Minibinder design against Agaricomycotina dihydrofolate reductase

The target was dihydrofolate reductase from a fungus of the Agaricomycotina, the enzyme that reduces dihydrofolate to tetrahydrofolate. The site was a surface of helices and adjoining loops, where a hydrophobic patch lay among several basic side chains. All structures and binding effects described here were computed, and none was measured experimentally.

Target sequence: MTSYSPPPSLPPPPDTDNTSPMPRLTLIVAATKTNGIGRNGGLPWRLPKEMAYFASTTTKAPEGTTNAVIMGRNTWESIPKKFQPLKNRANVVISRNDQYELTPSPSPDPTATTTHLHNSLDTALSNLADPQATANRKPLHRAFIIGGASLYTETLHLPPSSPSFVDRILLTRILQPDFDDCDTFMPHFVEIAEEQGSEPWRQASHAELESWVGAEVPEGEVVENGVHYEFQMWVR

Starting binder, 77 residues: MTLREAREDLAPLMEKDPELAELLAEFDDPEDDDMEVDEELVDWIVMAMAAAYPAQREAVIEETRRALEEARARHRR

In silico complex, binder last:
């Protein structure tokens, strides 16, 4: 259970018209052509530049705001203890185990780096949308789903009427090698949208990706440690 | 290479880069001094730096990674 305290001291307040409804969700994920995302509780690849892209992209926010990173218990546990919570983001951990407890390291700036535990996606999203329930945290700019497979699946099934509808996927597509030994997969998000009658996904241009991220992103194929991949953005 | 040795080797860079010094200060706990700095820990340190400087990450990341890899090479045996 996350600690609750009065709203934090903020930098100069945003405009009075800056209502902060819960942002729509963005998935961020690296996946093979067959949607493999993991092997034996970890990643089948070592891509430090891709990790840096993940870190900067999920952290970058306008002054006075922060981003949320939303994850399941297994993803939280895959972060080495020294690096829990992920700095300069609101860390939201979902575990249906009522006995699960978080023991986050103390933060030098507890308004910039926060940790929250919830037993369901619904309660997590409700908490993020309520400024009083997220005391000691800056207002949200963006919210990212960072894994694992169950959480990607649950969030992709949210209906278009949800204020937290998933309308964007930042996809690092692993082009080769195949990593045929993956045992964990992201869902086929195009098929989910078709089955639900939801808006179809389209792949955004590279210029759209850079504009949304707010930074330069390598265009086309990147080669790192023998792995060929590209940064894509899918929108609906 | 241990975390203590890495901090010692990075001290000149930390003097030039207050954000790196602040990041690595989280690893000043004596319980961690003997922690092995392997490729995975280097990747996580670099990821934490990318989060600290999301607009300027490329140059800092490259300098830090190179420094850590050079330190590991000097201490490998």
């Amino acid at each position: 259970m996350t600690s609750y305290s009065p709203p934090p001291s903020l930098p100069p307040p945003p405009d009075t018209d800056n209502t902060s409804p819960m942002p729509r969700l963005t998935l961020i994920v690296a996946a093979t052509k067959t949607n493999g995302i993991g092997r034996n509780g970890g990643l089948p690849w070592r891509l430090p530049k891709e990790m840096a892209y993940f870190a900067s992209t999920t952290t970058k926010a306008p002054e006075g705001t922060t981003n949320a990173v939303i994850m399941g218990r297994n993803t939280w546990e895959s972060i080495p203890k020294k690096f829990q919570p992920l700095k300069n983001r609101a860390n939201v951990v979902i575990s249906r185990n009522d006995q699960y407890e978080l023991t986050p390291s103390p933060s030098p700036d507890p308004t910039a780096t926060t940790t929250h535990l919830h037993n369901s996606l619904d309660t997590a999203l409700s908490n993020l949308a309520d400024p009083q329930a997220t005391a000691n945290r800056k207002p949200l700019h963006r919210a990212f789903i960072i894994g694992g497979a169950s959480l990607y699946t649950e969030t992709l099934h949210l209906p278009p009427s949800s204020p937290s509808f998933v309308d964007r996927i930042l996809l690092t597509r692993i082009l080769q090698p195949d990593f045929d030994d993956c045992d964990t997969f992201m869902p086929h998000f195009v098929e989910i949208a078709e089955e639900q009658g939801s808006e179809p996904w389209r792949q955004a241009s590279h210029a759209e990706l850079e504009s949304w991220v707010g930074a330069e992103v390598p265009e086309g194929e990147v080669v790192e440690n023998g792995v060929h991949y590209e940064f894509q953005m899918w929108v609906r | 290479m241990t975390l203590r040795e890495a901090r010692e080797d990075l001290a000149p860079l930390m003097e030039k880069d207050p954000e790196l010094a602040e990041l690595l200060a989280e690893f000043d706990d004596p319980e961690d001094d003997d922690m092995e700095v392997d490729e995975e820990l280097v990747d996580w340190i670099v990821m934490a730096m990318a989060a600290a400087y999301p607009a300027q990450r490329e140059a800092v990341i490259e300098e830090t990674r190179r420094a850590l890899e050079e330190a590991r090479a000097r201490h490998r045996r």

The starting design met the target mainly through its third helix. Binder W44 lay against target M51, I79, P80 and F83, and binder M47 against target M51, F54 and A55. Binder L41 and A48 also touched target F83, while binder A50 and A51 met target A52 and T59, respectively. Around them, salt bridges joined binder E39 and D43 to target R46, binder D32 to target K82, and binder E26 to target K87. Each candidate was made from, and compared with, the best design so far, called the reference. All substitutions refer to the binder.

The first candidate, I45H/M47Q, was strongly disfavored by the calculation. Both positions lay in helix 3, where I45 had only grazed target F83 and M47 had covered target M51, F54 and A55. The candidate could not be placed reliably on the target. Glutamine probably suited that nonpolar surface poorly, and histidine may have disturbed the binder's own packing, but their effects could not be separated.

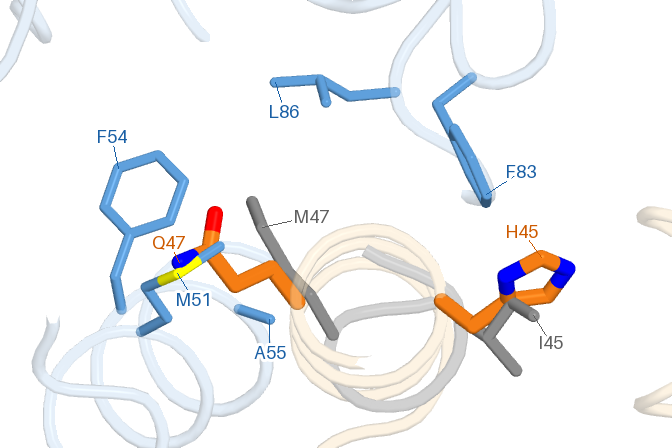
I45H/M47Q overlaid on the reference pose near target M51, F54, A55, F83 and L86, with old side chains in gray, new ones in orange and target residues in blue. Here and below, any dashes link polar atoms that lie close in one sampled model; the discussion ignores those that don't recur across predictions.

D43W/I45R, also in helix 3, was predicted to weaken binding greatly. Binder D43 had formed a salt bridge with target R46 and rested against target P48 and M51, whereas I45 had hardly reached the target. No dependable binding arrangement emerged. Tryptophan removed the charge that paired with R46, and arginine put a charge at a formerly hydrophobic position, so either could have been responsible.

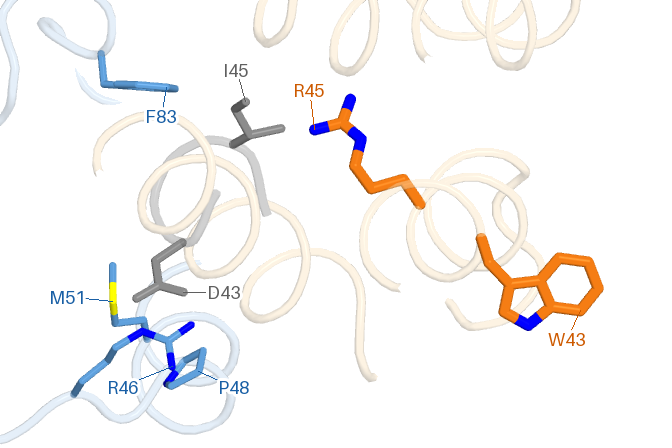
D43W/I45R overlaid on the reference pose, with target R46, P48, M51 and F83.

With A51L, near the end of helix 3, the modelled interface deteriorated. The alanine had sat against target T59, and the leucine met target A55 and S56 instead. New contacts appeared elsewhere, including a salt bridge from binder E58 to target K49, but binder D43, M47 and A50 lost their packing against target P48, F54 and A52, respectively. The larger side chain seemed to change how the whole helix was seated.

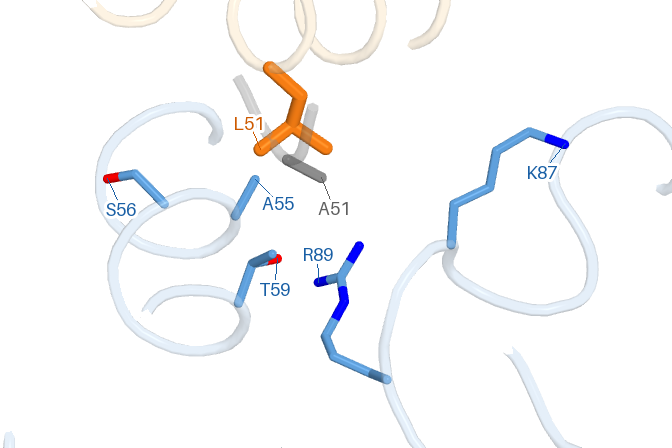
A51L with target A55, S56, T59, K87 and R89.

R57Q, in helix 4, left predicted binding essentially unchanged. The arginine had only brushed target E216, and the glutamine made no lasting contact with the target. The positive charge here apparently contributed little, and the substitution was not kept.

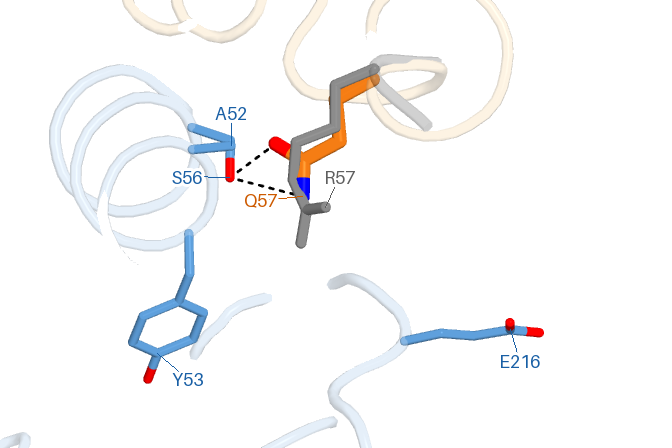
R57Q with target A52, Y53, S56 and E216.

The W44E candidate was much less likely to bind, by the model. From helix 3, the tryptophan had spread its ring across target M51, I79, P80 and F83, and with glutamate the binder had no trustworthy placement. A likely reason was that a small, charged side chain could neither cover this hydrophobic surface nor be buried there without a cost in lost hydration.

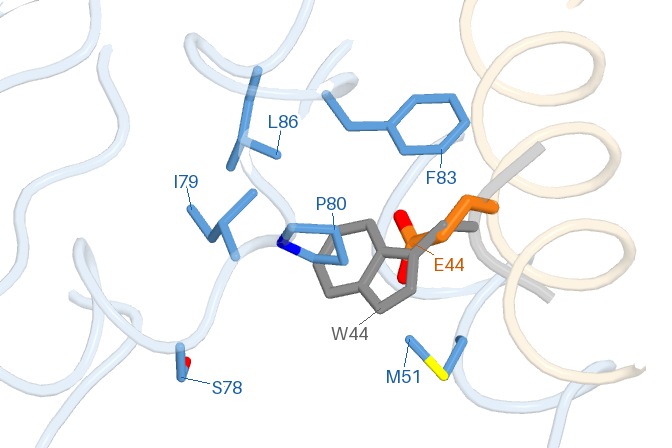
W44E with target M51, S78, I79, P80, F83 and L86.

M14L/Y53T was predicted to strengthen binding greatly, and it replaced the starting design as the reference. Position 14, in helix 1, had no persistent target contact before or after. In the loop following helix 3, Y53 had none either, and T53 only just reached target N88. The binder as a whole, however, shifted on the target. Helix 1 joined the interface, with binder D9 forming a salt bridge to target R46 and touching target P48, and binder P12 meeting target K49. In exchange, binder E26 lost its salt bridge to target K87, and binder F27 and D32 lost their packing against target F83 and K82. The benefit was probably indirect, perhaps through altered packing between the binder's helices, and could not be assigned to either substitution alone.

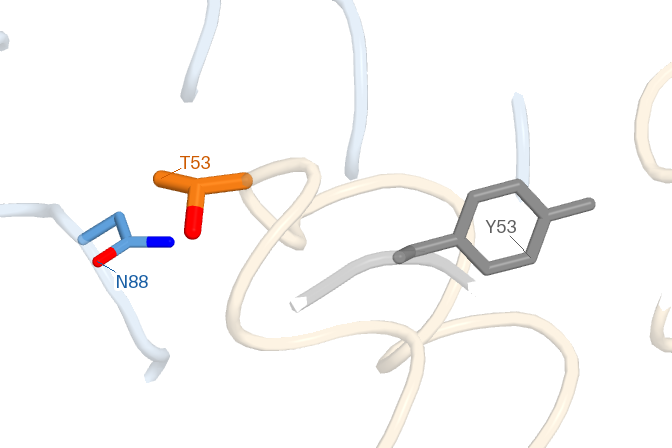
Y53T with target N88, the earlier binder overlaid on the candidate's pose.

The calculation heavily disfavored M47F/Q56L. Binder F47 kept the methionine's contacts with target M51, F54 and A55 and also reached target L86. In helix 4, Q56 had made a hydrogen bond to target N88, which a leucine side chain cannot form, and L56 lay against target K87 instead. Packing was also lost between binder D9 and target P48, binder D43 and target F83, and binder V46 and target M51. The rigid ring may have displaced helix 3, the missing hydrogen bond may have loosened the edge of the interface, or both.

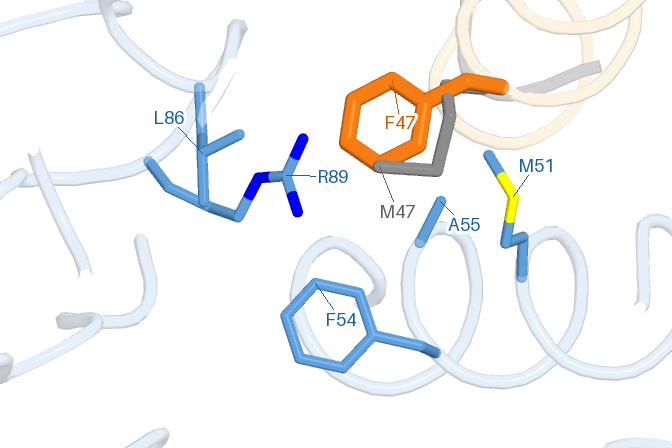
M47F with target M51, F54, A55, L86 and R89.

D9W/Q56T was predicted to impair binding severely. Binder D9 had paired with target R46 and touched target P48, while Q56 had bonded to target N88, and neither replacement held a stable contact with the target. Binder P12, D43 and V46 also came away from target K49, F83 and M51, respectively. Removing polar anchors on both sides of helix 3 plausibly unsettled the packing between them, though the share of each was unknown.

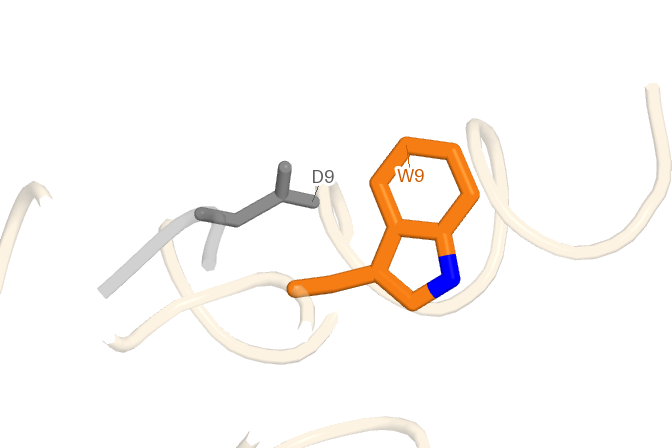
D9W, the earlier binder overlaid on the candidate's pose, with no target residue near enough to draw.

P54A made the design less likely to bind, by the model. This position at the start of helix 4 had touched the target in the starting design, but neither the reference's proline nor the new alanine did so consistently. The contacts did not explain the result, although proline may have helped set the turn into the helix.

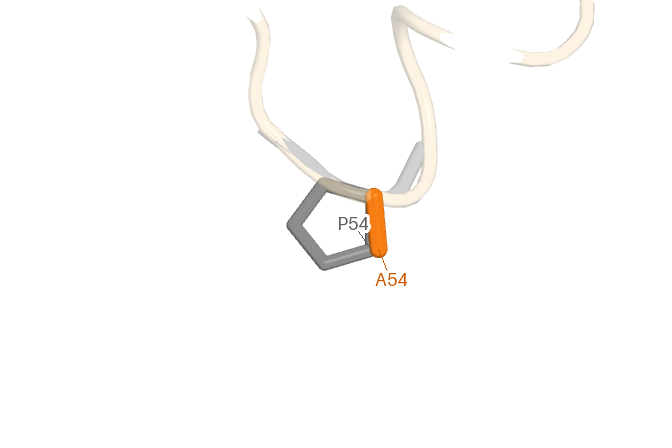
P54A, with no target residue near enough to draw.

L13M, in helix 1, was disfavored by the calculation. Neither side chain stayed in contact with the target, yet binder D43 lost its packing against target F83. The effect was presumably indirect, with leucine perhaps supporting the binder's helices better than the more flexible methionine.

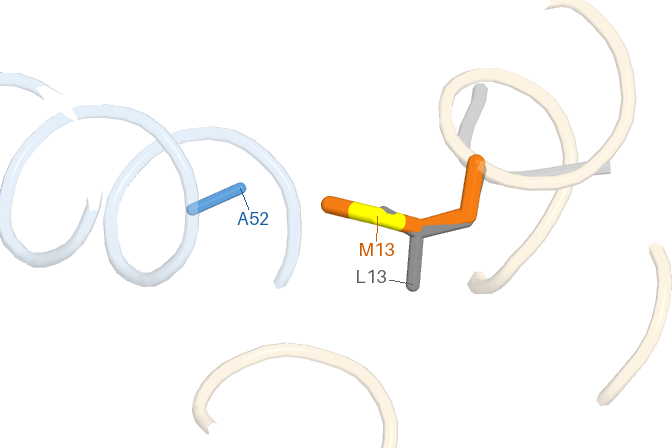
L13M with target A52.

With L13M/Q56E, the modelled interface deteriorated sharply. Binder M13 lightly touched target A52, and E56 kept the glutamine's hydrogen bond to target N88. Binder A50 gained packing against target A55 and S56, while binder E39 lost its packing against target R46. The decline exceeded that of L13M alone, which suggested an added cost from the glutamate.

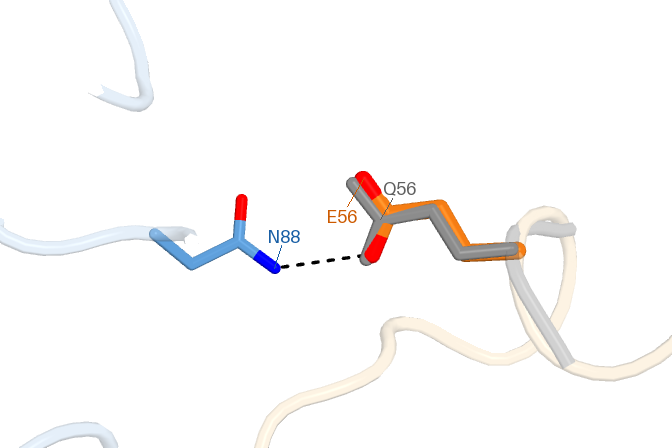
Q56E in the L13M/Q56E candidate, with target N88.

Q56E by itself was predicted to weaken binding. Again the hydrogen bond to target N88 survived, binder A50 gained contact with target A55 and S56, and binder E39 no longer lay against target R46. This tied those rearrangements to Q56E and suggested that its cost and that of L13M had accumulated in the pair. A hydrogen bond alone was apparently not enough: glutamine's neutral amide can both donate and accept, and is easier to withdraw from water than a carboxylate.

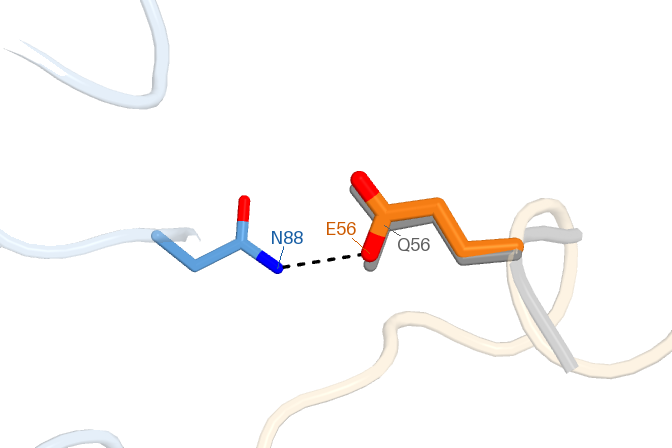
Q56E as a single substitution, with target N88.

E40S/V46L, both in helix 3, made binding far less likely, by the model. Binder E40 had skimmed target P80, K82 and F83, and the serine formed a hydrogen bond to K82. Binder V46 had fitted against target P48, M51 and A52, but the leucine retained only P48, and binder A50 moved from target A52 to S56. The longer leucine may have fitted poorly where the helix ran close to the target, though losing an acidic side chain near K82 could also have mattered.

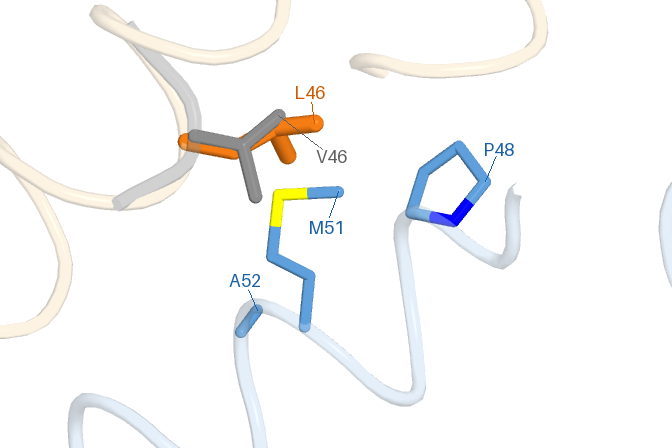
V46L with target P48, M51 and A52.

P12F, in helix 1, was predicted to improve binding and became the reference, with M14L/Y53T retained. The proline had touched only target K49, whereas the phenylalanine lay across target P48, K49 and A52. Its ring probably suited the nonpolar surface offered by a proline, an alanine and the aliphatic stem of a lysine, extending the patch already covered by binder V46.

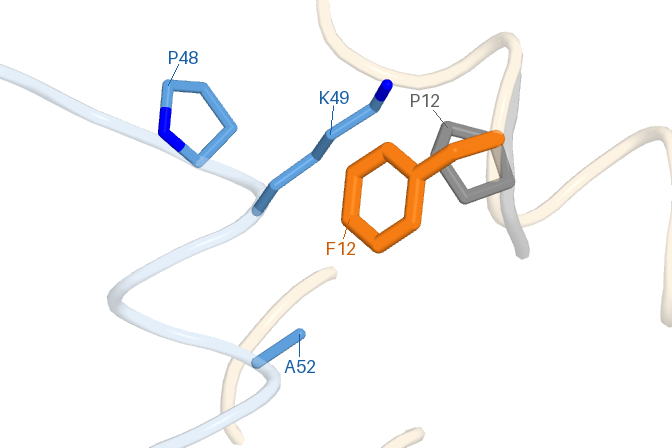
P12F with target P48, K49 and A52.

A50S, in helix 3, was neither favored nor disfavored to any clear degree by the calculation, and was not kept. The alanine had touched target A52, A55 and S56, and the serine kept only A52. Serine was perhaps small enough to preserve the close approach of the helix despite the reduced packing.

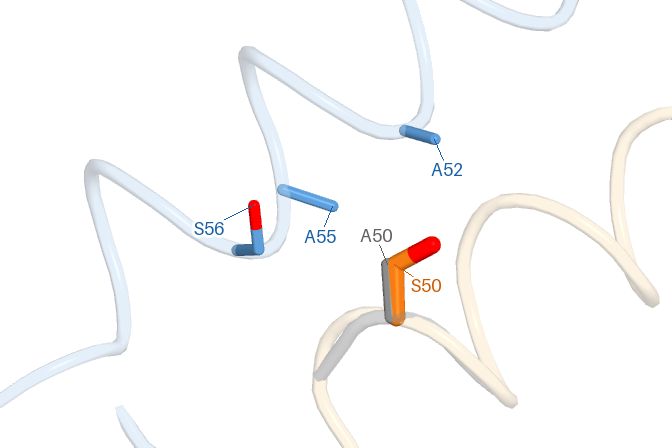
A50S with target A52, A55 and S56.

The best design overall carried P12F/M14L/Y53T. It was strongly favored over the starting design by the calculation, and its interface was predicted with confidence.

Final sequence: MTLREAREDLAFLLEKDPELAELLAEFDDPEDDDMEVDEELVDWIVMAMAAATPAQREAVIEETRRALEEARARHRR

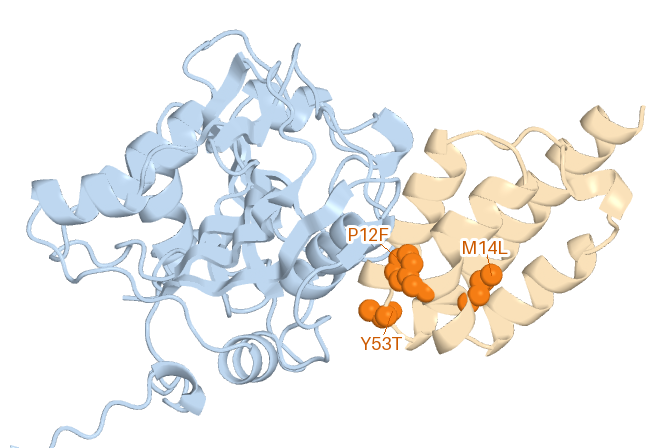
The final complex, with the target in pale blue, the binder in pale orange and the side chains of P12F/M14L/Y53T as orange spheres.

The predictions favored a binder that laid a hydrophobic helix face across target M51, F54, A55 and F83. In the final design, binder W44 supplied a large aromatic surface against target K82 and F83, M47 a flexible nonpolar chain against target M51, F54 and A55, and V46 a compact one against target P48, M51 and A52. Small residues suited the end of that helix, with alanine or serine at binder position 50 and alanine at 51, which touched target T59 and made a backbone hydrogen bond to target N88. At the edges, the favored design had acidic D9 and D43 paired with target R46, aromatic F12 over target P48, K49 and A52, and neutral Q56 bonded to target N88. The evidence for binder positions 9, 43, 46 and 47 came only from contacts and paired substitutions, so those preferences were less certain.

With little or no direct contact, binder L13, P54 and the L14/T53 pair were also preferred, probably for the shape they gave the binder. The predictions argued against glutamate at binder position 44 or 56, added bulk at 51, and combinations that made the hydrophobic positions of helix 3 polar or removed the partners of target R46 and N88.